The starting design was a 113-residue nanobody directed at NirD, the small subunit of a gammaproteobacterial nitrite reductase. It sat mainly against the strands and loops near the target's C-terminus.

NirD sequence: MSQLAYALENQPEIQQQPVLLCQQQDLVPYSGVAARFAEHAIALFYLPGKEVELYGVSHIDPASGAPVMAHGLLGESKGAFYIAAPLHKQQYQLSDGQCLSDSTLKLQVFNVQLQHGQVWLLPPME

Starting nanobody: QVQLVESGGGLVQPGRSLRLSCAASGYSVSNYMMAWYRQAPGKQRELVASIFIDGSTDYADSVKGRFTISRDNGKNTVYLQMNSLKPEDTAVYYCNVDGRDYWGQGTQVTVSS

Numbering runs sequentially along each chain, not by an antibody scheme. In CDR1, N31 and Y32 lay against target P18 and the tail from L122 to M125, while G26 made a backbone hydrogen bond with target E126. CDR2 covered target Q115, H116 and W120. In CDR3, D98 hydrogen-bonded to target Q113, and V97 and R100 joined framework V2 around target M125.

All structures and binding outcomes here are predictions from a modelled interface, not measurements. Each variant was built on and compared with the working design, the best one up to that point.

The first variant combined Y32T and D58A. Y32 had packed on target L122, P123 and M125 and hydrogen-bonded to the tail's backbone, while D58 had bonded to target H116. Predicted affinity fell, and no reliable pose emerged. Threonine lacks the ring's reach and alanine has no polar side chain, so either could have been responsible.

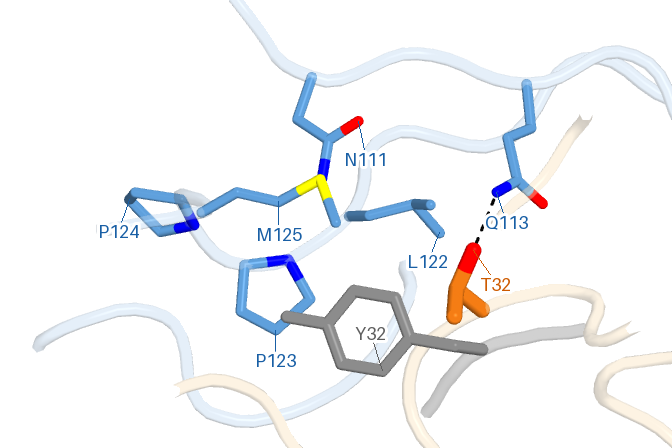
Y32T beside target L122, P123, P124 and M125, with the old side chain in gray, the new one in orange and target residues in blue. Throughout, dashed lines are the polar contacts of just the one model drawn; the text counts only contacts that most of the models share.

Next came S56T, at a CDR2 serine hydrogen-bonded to target H116, and R100G, at a CDR3 arginine resting on target M125. The modelled interface deteriorated, leaving the nanobody's placement uncertain. Threonine keeps a hydroxyl but adds a branch, while glycine removes the side chain and may have loosened the loop.

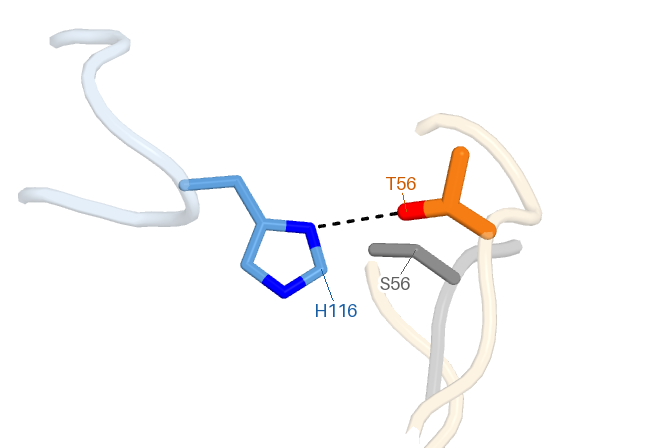
S56T next to target H116.

Y32W alone enlarged the aromatic residue lying along the target's tail. The calculation disfavored it and gave no dependable pose. Aromatic character was apparently not enough, perhaps because tryptophan is wider and lacks tyrosine's hydroxyl.

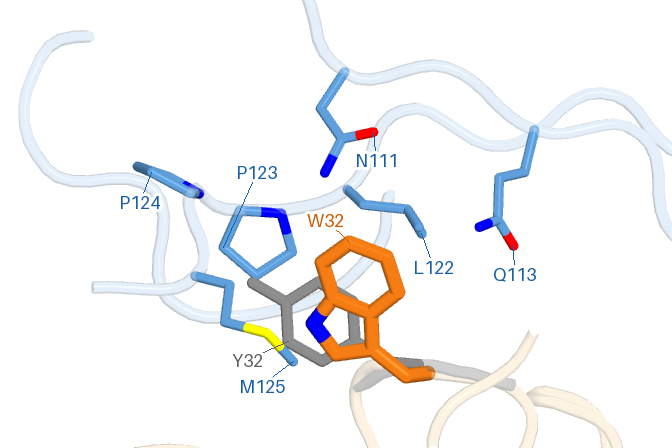
Y32W with target N111, Q113 and L122 to M125.

D58T replaced the carboxylate bonded to target H116, and V97A shortened a side chain touching target M125. Computed binding went down. With no trustworthy geometry to inspect, a weaker histidine partner and thinner packing on the methionine both remained possible causes.

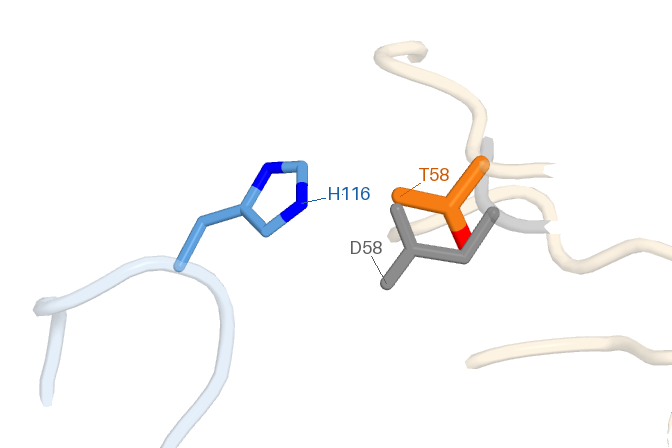
D58T near target H116.

In CDR3, D98N changed the residue bonded to target Q113, and G99S changed a neighbor with no steady contact. The pair was predicted to stabilize the complex and entered the working design. N98 bonded to Q113 both by side chain and through backbone, and binder Y102 gained packing on target M125. An amide can donate as well as accept hydrogen bonds, which may suit a glutamine partner. S99 still made no steady contact but could have stiffened the loop.

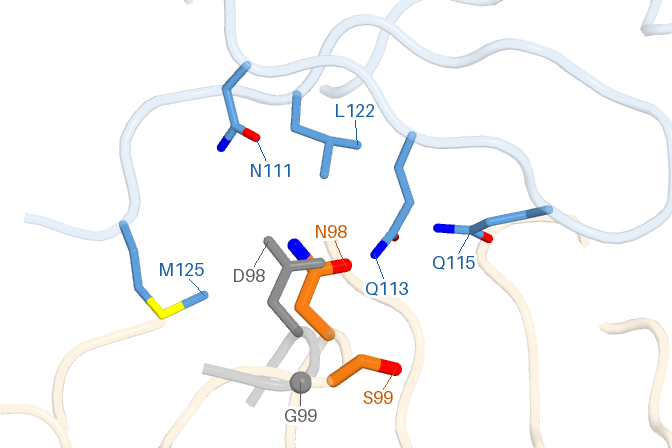
D98N and G99S with target N111, Q113, Q115, L122 and M125.

I53T put a smaller, polar side chain in CDR2, where isoleucine had packed on target P18, Q115 and W120 and made a backbone hydrogen bond to Q115. Predicted affinity fell sharply, and the model could not settle on a pose. With the loops as they then stood, the isoleucine's hydrophobic bulk may have been needed to seat CDR2.

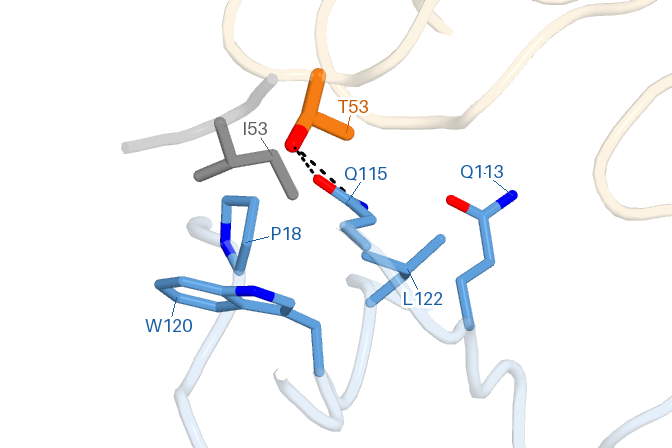
I53T among target P18, Q115, W120 and L122.

The same substitution was then paired with N31M. N31 had hydrogen-bonded to the backbone of target Q16 and packed on target P18 and P123. The calculation strongly disfavored this variant, and its placement was unresolved. Since I53T alone had cost heavily, the result said little about methionine at 31.

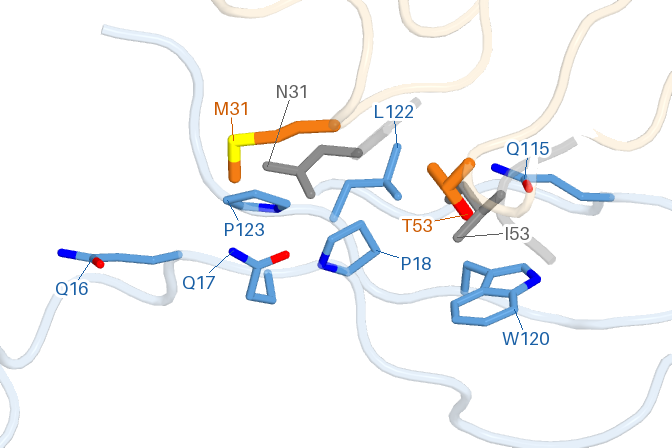
N31M and I53T with target Q16, P18, Q115, W120 and P123.

Y32E put an acid in place of the ring on the target's tail, and T57Y enlarged a CDR2 residue that only grazed target H116. The modelled interface deteriorated badly, with no credible pose. A charge against leucine, proline and methionine was a plausible cause, although T57Y was not tested separately.

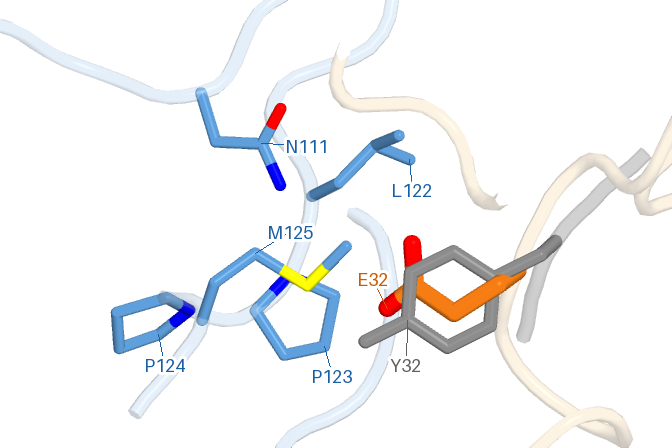
Y32E facing target N111 and L122 to M125.

N31V removed the amide bonded to the backbone of target Q16, while S56Q lengthened the serine bonded to target H116. Computed binding dropped steeply, and the pose was uncertain. Valine branches close to the backbone and glutamine holds its polar group farther out than serine, so either might have fitted poorly.

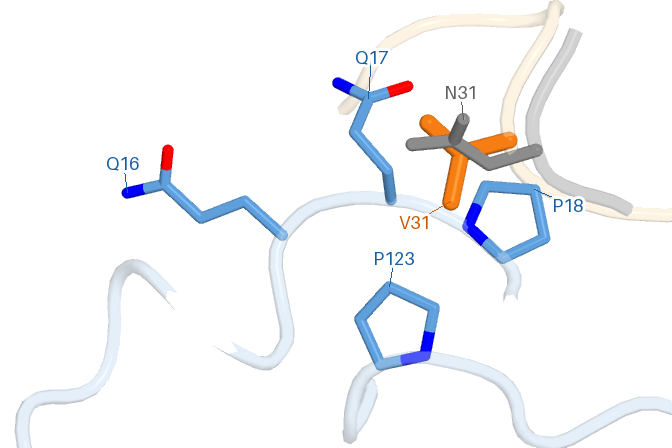
N31V beside target Q16, Q17, P18 and P123.

N31S, on its own, shortened the residue spanning target Q16, P18 and P123. It was predicted to destabilize the complex. Serine kept only the packing on P123, suggesting that it was too short to serve the Q16 and P18 side of the site.

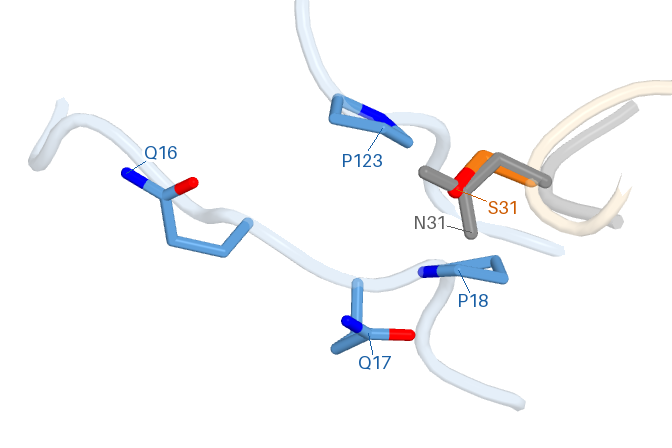
N31S with target Q16, Q17, P18 and P123.

I53L moved the branch point of the side chain on target P18, Q115 and W120, and S56R replaced the serine at target H116 with a long cation. Predicted affinity declined, and no well-defined pose was found. Altered shape at 53 or crowding at 56 could have been the reason.

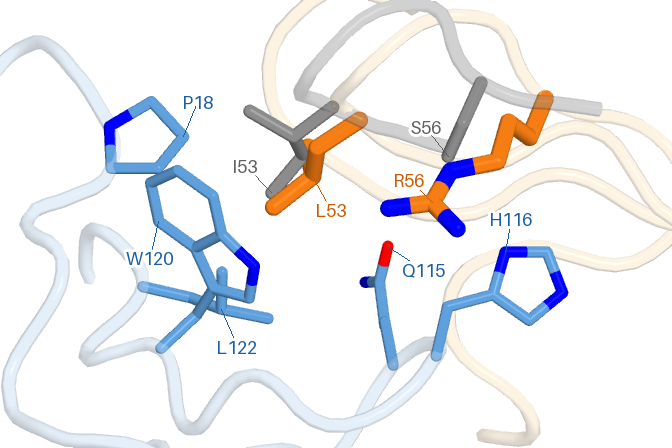
I53L and S56R with target P18, Q115, H116, W120 and L122.

M33P and M34Q changed the end of CDR1, where M33 had only brushed target Q113 and Q115 and M34 had no steady contact. The modelled interface improved, and both were carried forward. P33 packed on Q113, whereas Q34 made no steady contact. Binder I53 gained target L122, and N98 gained a hydrogen bond to target N111 and packing on M125, though Y32 lost its bond to the M125 backbone. Changes across all three loops suggested a small reseating, perhaps because proline restricts the backbone.

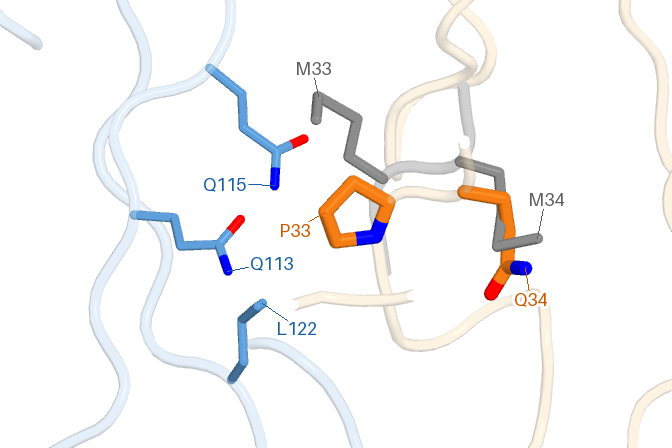
M33P and M34Q near target Q113, Q115 and L122.

F52I and I53F exchanged two CDR2 neighbors. F52 had lain on target Q115 and H116, and I53 on target P18, Q115, W120 and L122. Computed binding went down. I52 touched only Q115, while F53 kept the hydrophobic partners but lost Q115, including the backbone hydrogen bond. Binder D58 also lost its bond to H116. The same residues in reverse order apparently held this edge of the target less well.

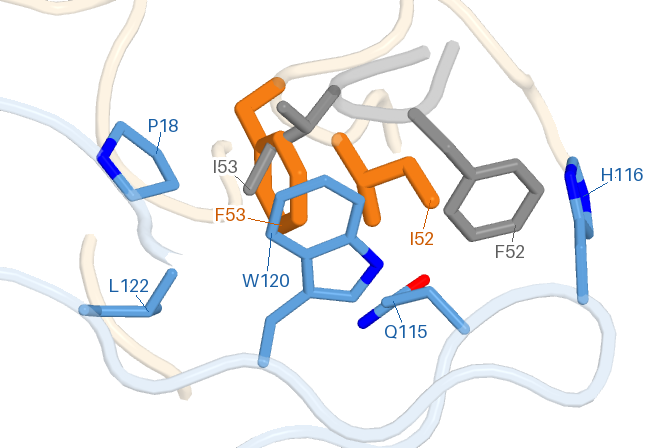
I53F and F52I against target P18, Q115, H116, W120 and L122.

D58N neutralized the acid that bonded to and packed on target H116, and Y102V removed a CDR3 ring from target M125. The calculation disfavored the pair. Neither new residue made steady contact, and N98 lost M125 while R100 picked it up. The histidine may prefer a carboxylate, but the reduced cover on the methionine could equally explain the result.

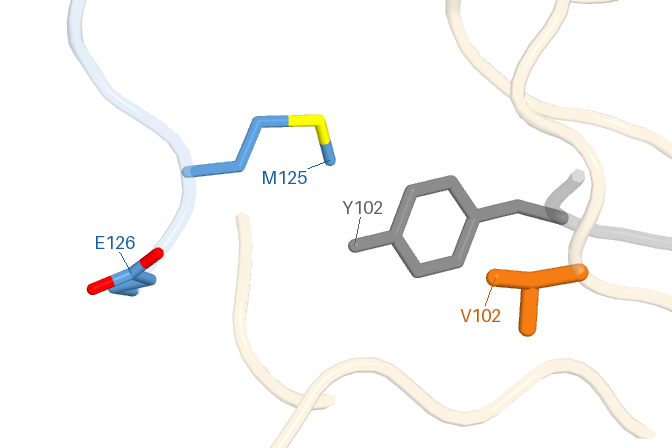
Y102V near target M125 and E126.

Y32S and N98G cut back the tyrosine on the target's tail and the asparagine that touched target N111, Q113 and M125. They were predicted to destabilize the complex greatly, and no convincing pose remained. Stripping two well-connected side chains probably left too little to locate the nanobody.

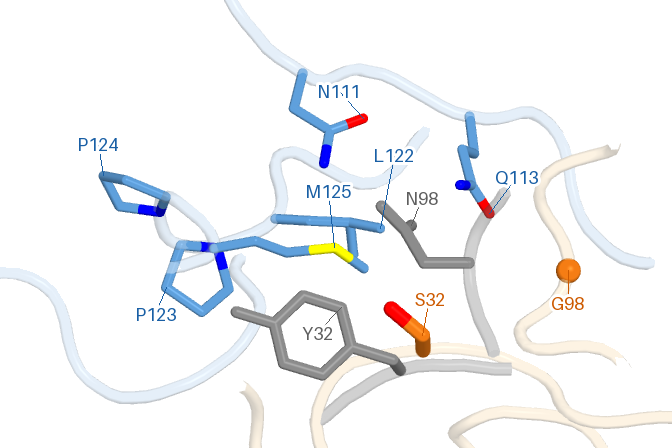
Y32S and N98G with target N111, Q113 and L122 to M125.

P33G removed the ring packed on target Q113, and N98L replaced the amide bonded to target N111 and Q113. The modelled interface deteriorated. G33 merely skimmed target Q115, and L98 kept just a backbone hydrogen bond to Q113. Binder Y32 and R100 gained bonds to N111, and G26 to target E126, but Y32 lost its hold on target P123 and P124, and I53 on L122. The new bonds seemingly did not repay the lost contacts.

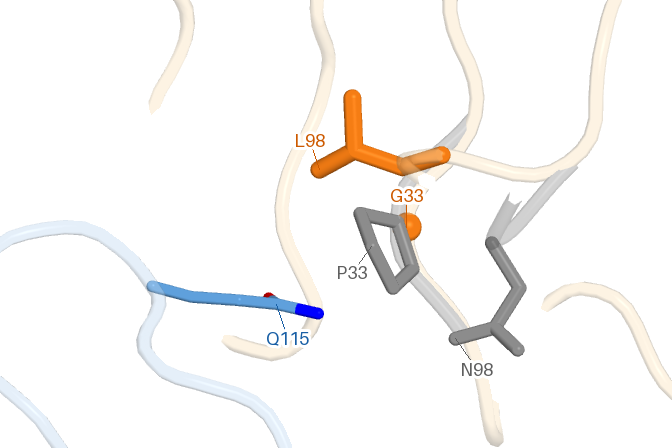
N98L and P33G near target Q115, with the old binder laid onto the new pose.

I53T was tried again, now with P33 and Q34 present and the isoleucine touching target P18, Q115, W120 and L122. Predicted affinity rose, and T53 joined the working design. It gave up L122 but kept P18, W120 and the backbone bond to Q115, and added a side-chain hydrogen bond to that glutamine. Binder S99 also gained a bond to target Q113. Only positions 33 and 34 distinguished this from the earlier attempt, so they may have positioned CDR2 to use the hydroxyl.

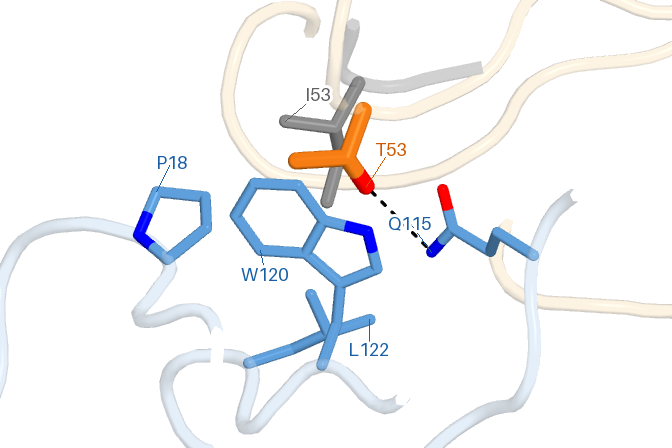
I53T with target P18, Q115, W120 and L122.

Y32R put a flexible cation where the ring met target L122, P123 and M125, and D58S shortened the residue bonded to target H116. Computed binding fell steeply, without a reliable pose. As with the other replacements at 32, losing tyrosine's fit was a likely factor, though D58S may have contributed.

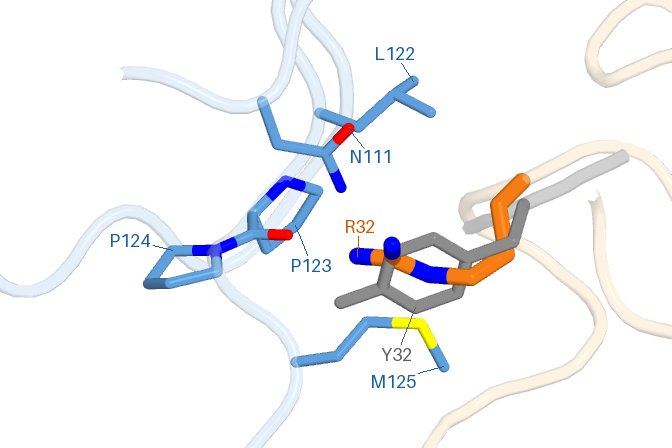
Y32R beside target N111 and L122 to M125, with the variant laid onto the earlier design's pose.

N31M was combined with T57F. N31 had still contacted target Q16, P18 and P123, while T57 scarcely reached target H116. The calculation favored the pair, and both were kept. M31 packed only on P18, F57 remained at the margin of H116, and Y32 lost its bond to the backbone of target P124. Methionine may cover the proline well, but the contacts did not explain the gain, and neither substitution could be credited alone.

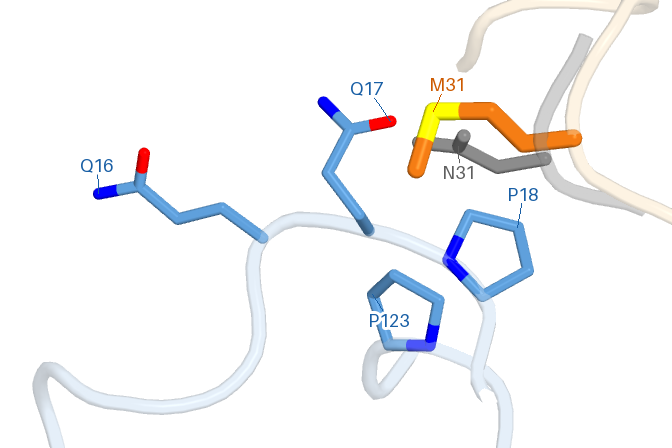
N31M beside target Q16, Q17, P18 and P123.

That variant was the best overall, with a confidently modelled interface and much stronger predicted binding than the start. It carried N31M, M33P, M34Q, I53T, T57F, D98N and G99S.

Final nanobody: QVQLVESGGGLVQPGRSLRLSCAASGYSVSMYPQAWYRQAPGKQRELVASIFTDGSFDYADSVKGRFTISRDNGKNTVYLQMNSLKPEDTAVYYCNVNSRDYWGQGTQVTVSS

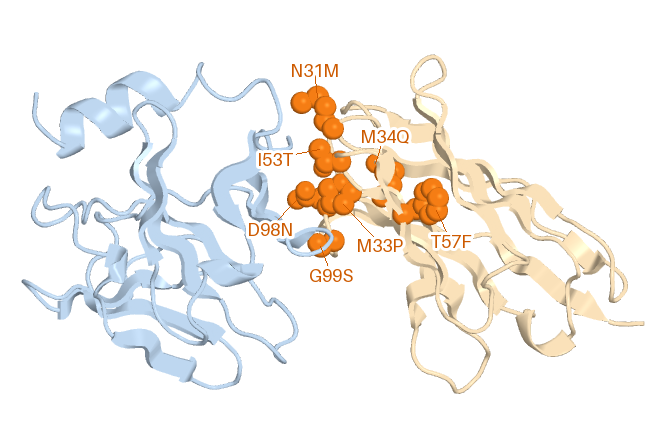
The final complex, with the target in pale blue, the binder in pale orange and side chains that differ from the start as orange spheres.

The predictions favor a binder that covers the target's hydrophobic tail and offers compact polar partners to the residues beside it. On the tail, they favor Y32 across target L122, P123 and M125, with binder V2, Y27, V97, N98 and Y102 also surrounding M125. At target N111 and Q113, they favor neutral hydrogen-bonding groups, supplied by N98 and S99. At target H116, they favor the aromatic F52, the small hydroxyl of S56 and the acidic D58, although these were only changed in pairs. Around target P18, Q115 and W120, they favor a side chain at 31 long enough to reach P18 and a beta-branched residue at 53: threonine when P33 and Q34 are present, isoleucine otherwise.

The calculations argue against small, charged or larger replacements for Y32, serine at 31, exchanging residues 52 and 53, and variants that remove the amide at 98 or the acid at 58. They also show that a substitution disfavored in one setting can be favored once the neighboring loop has changed.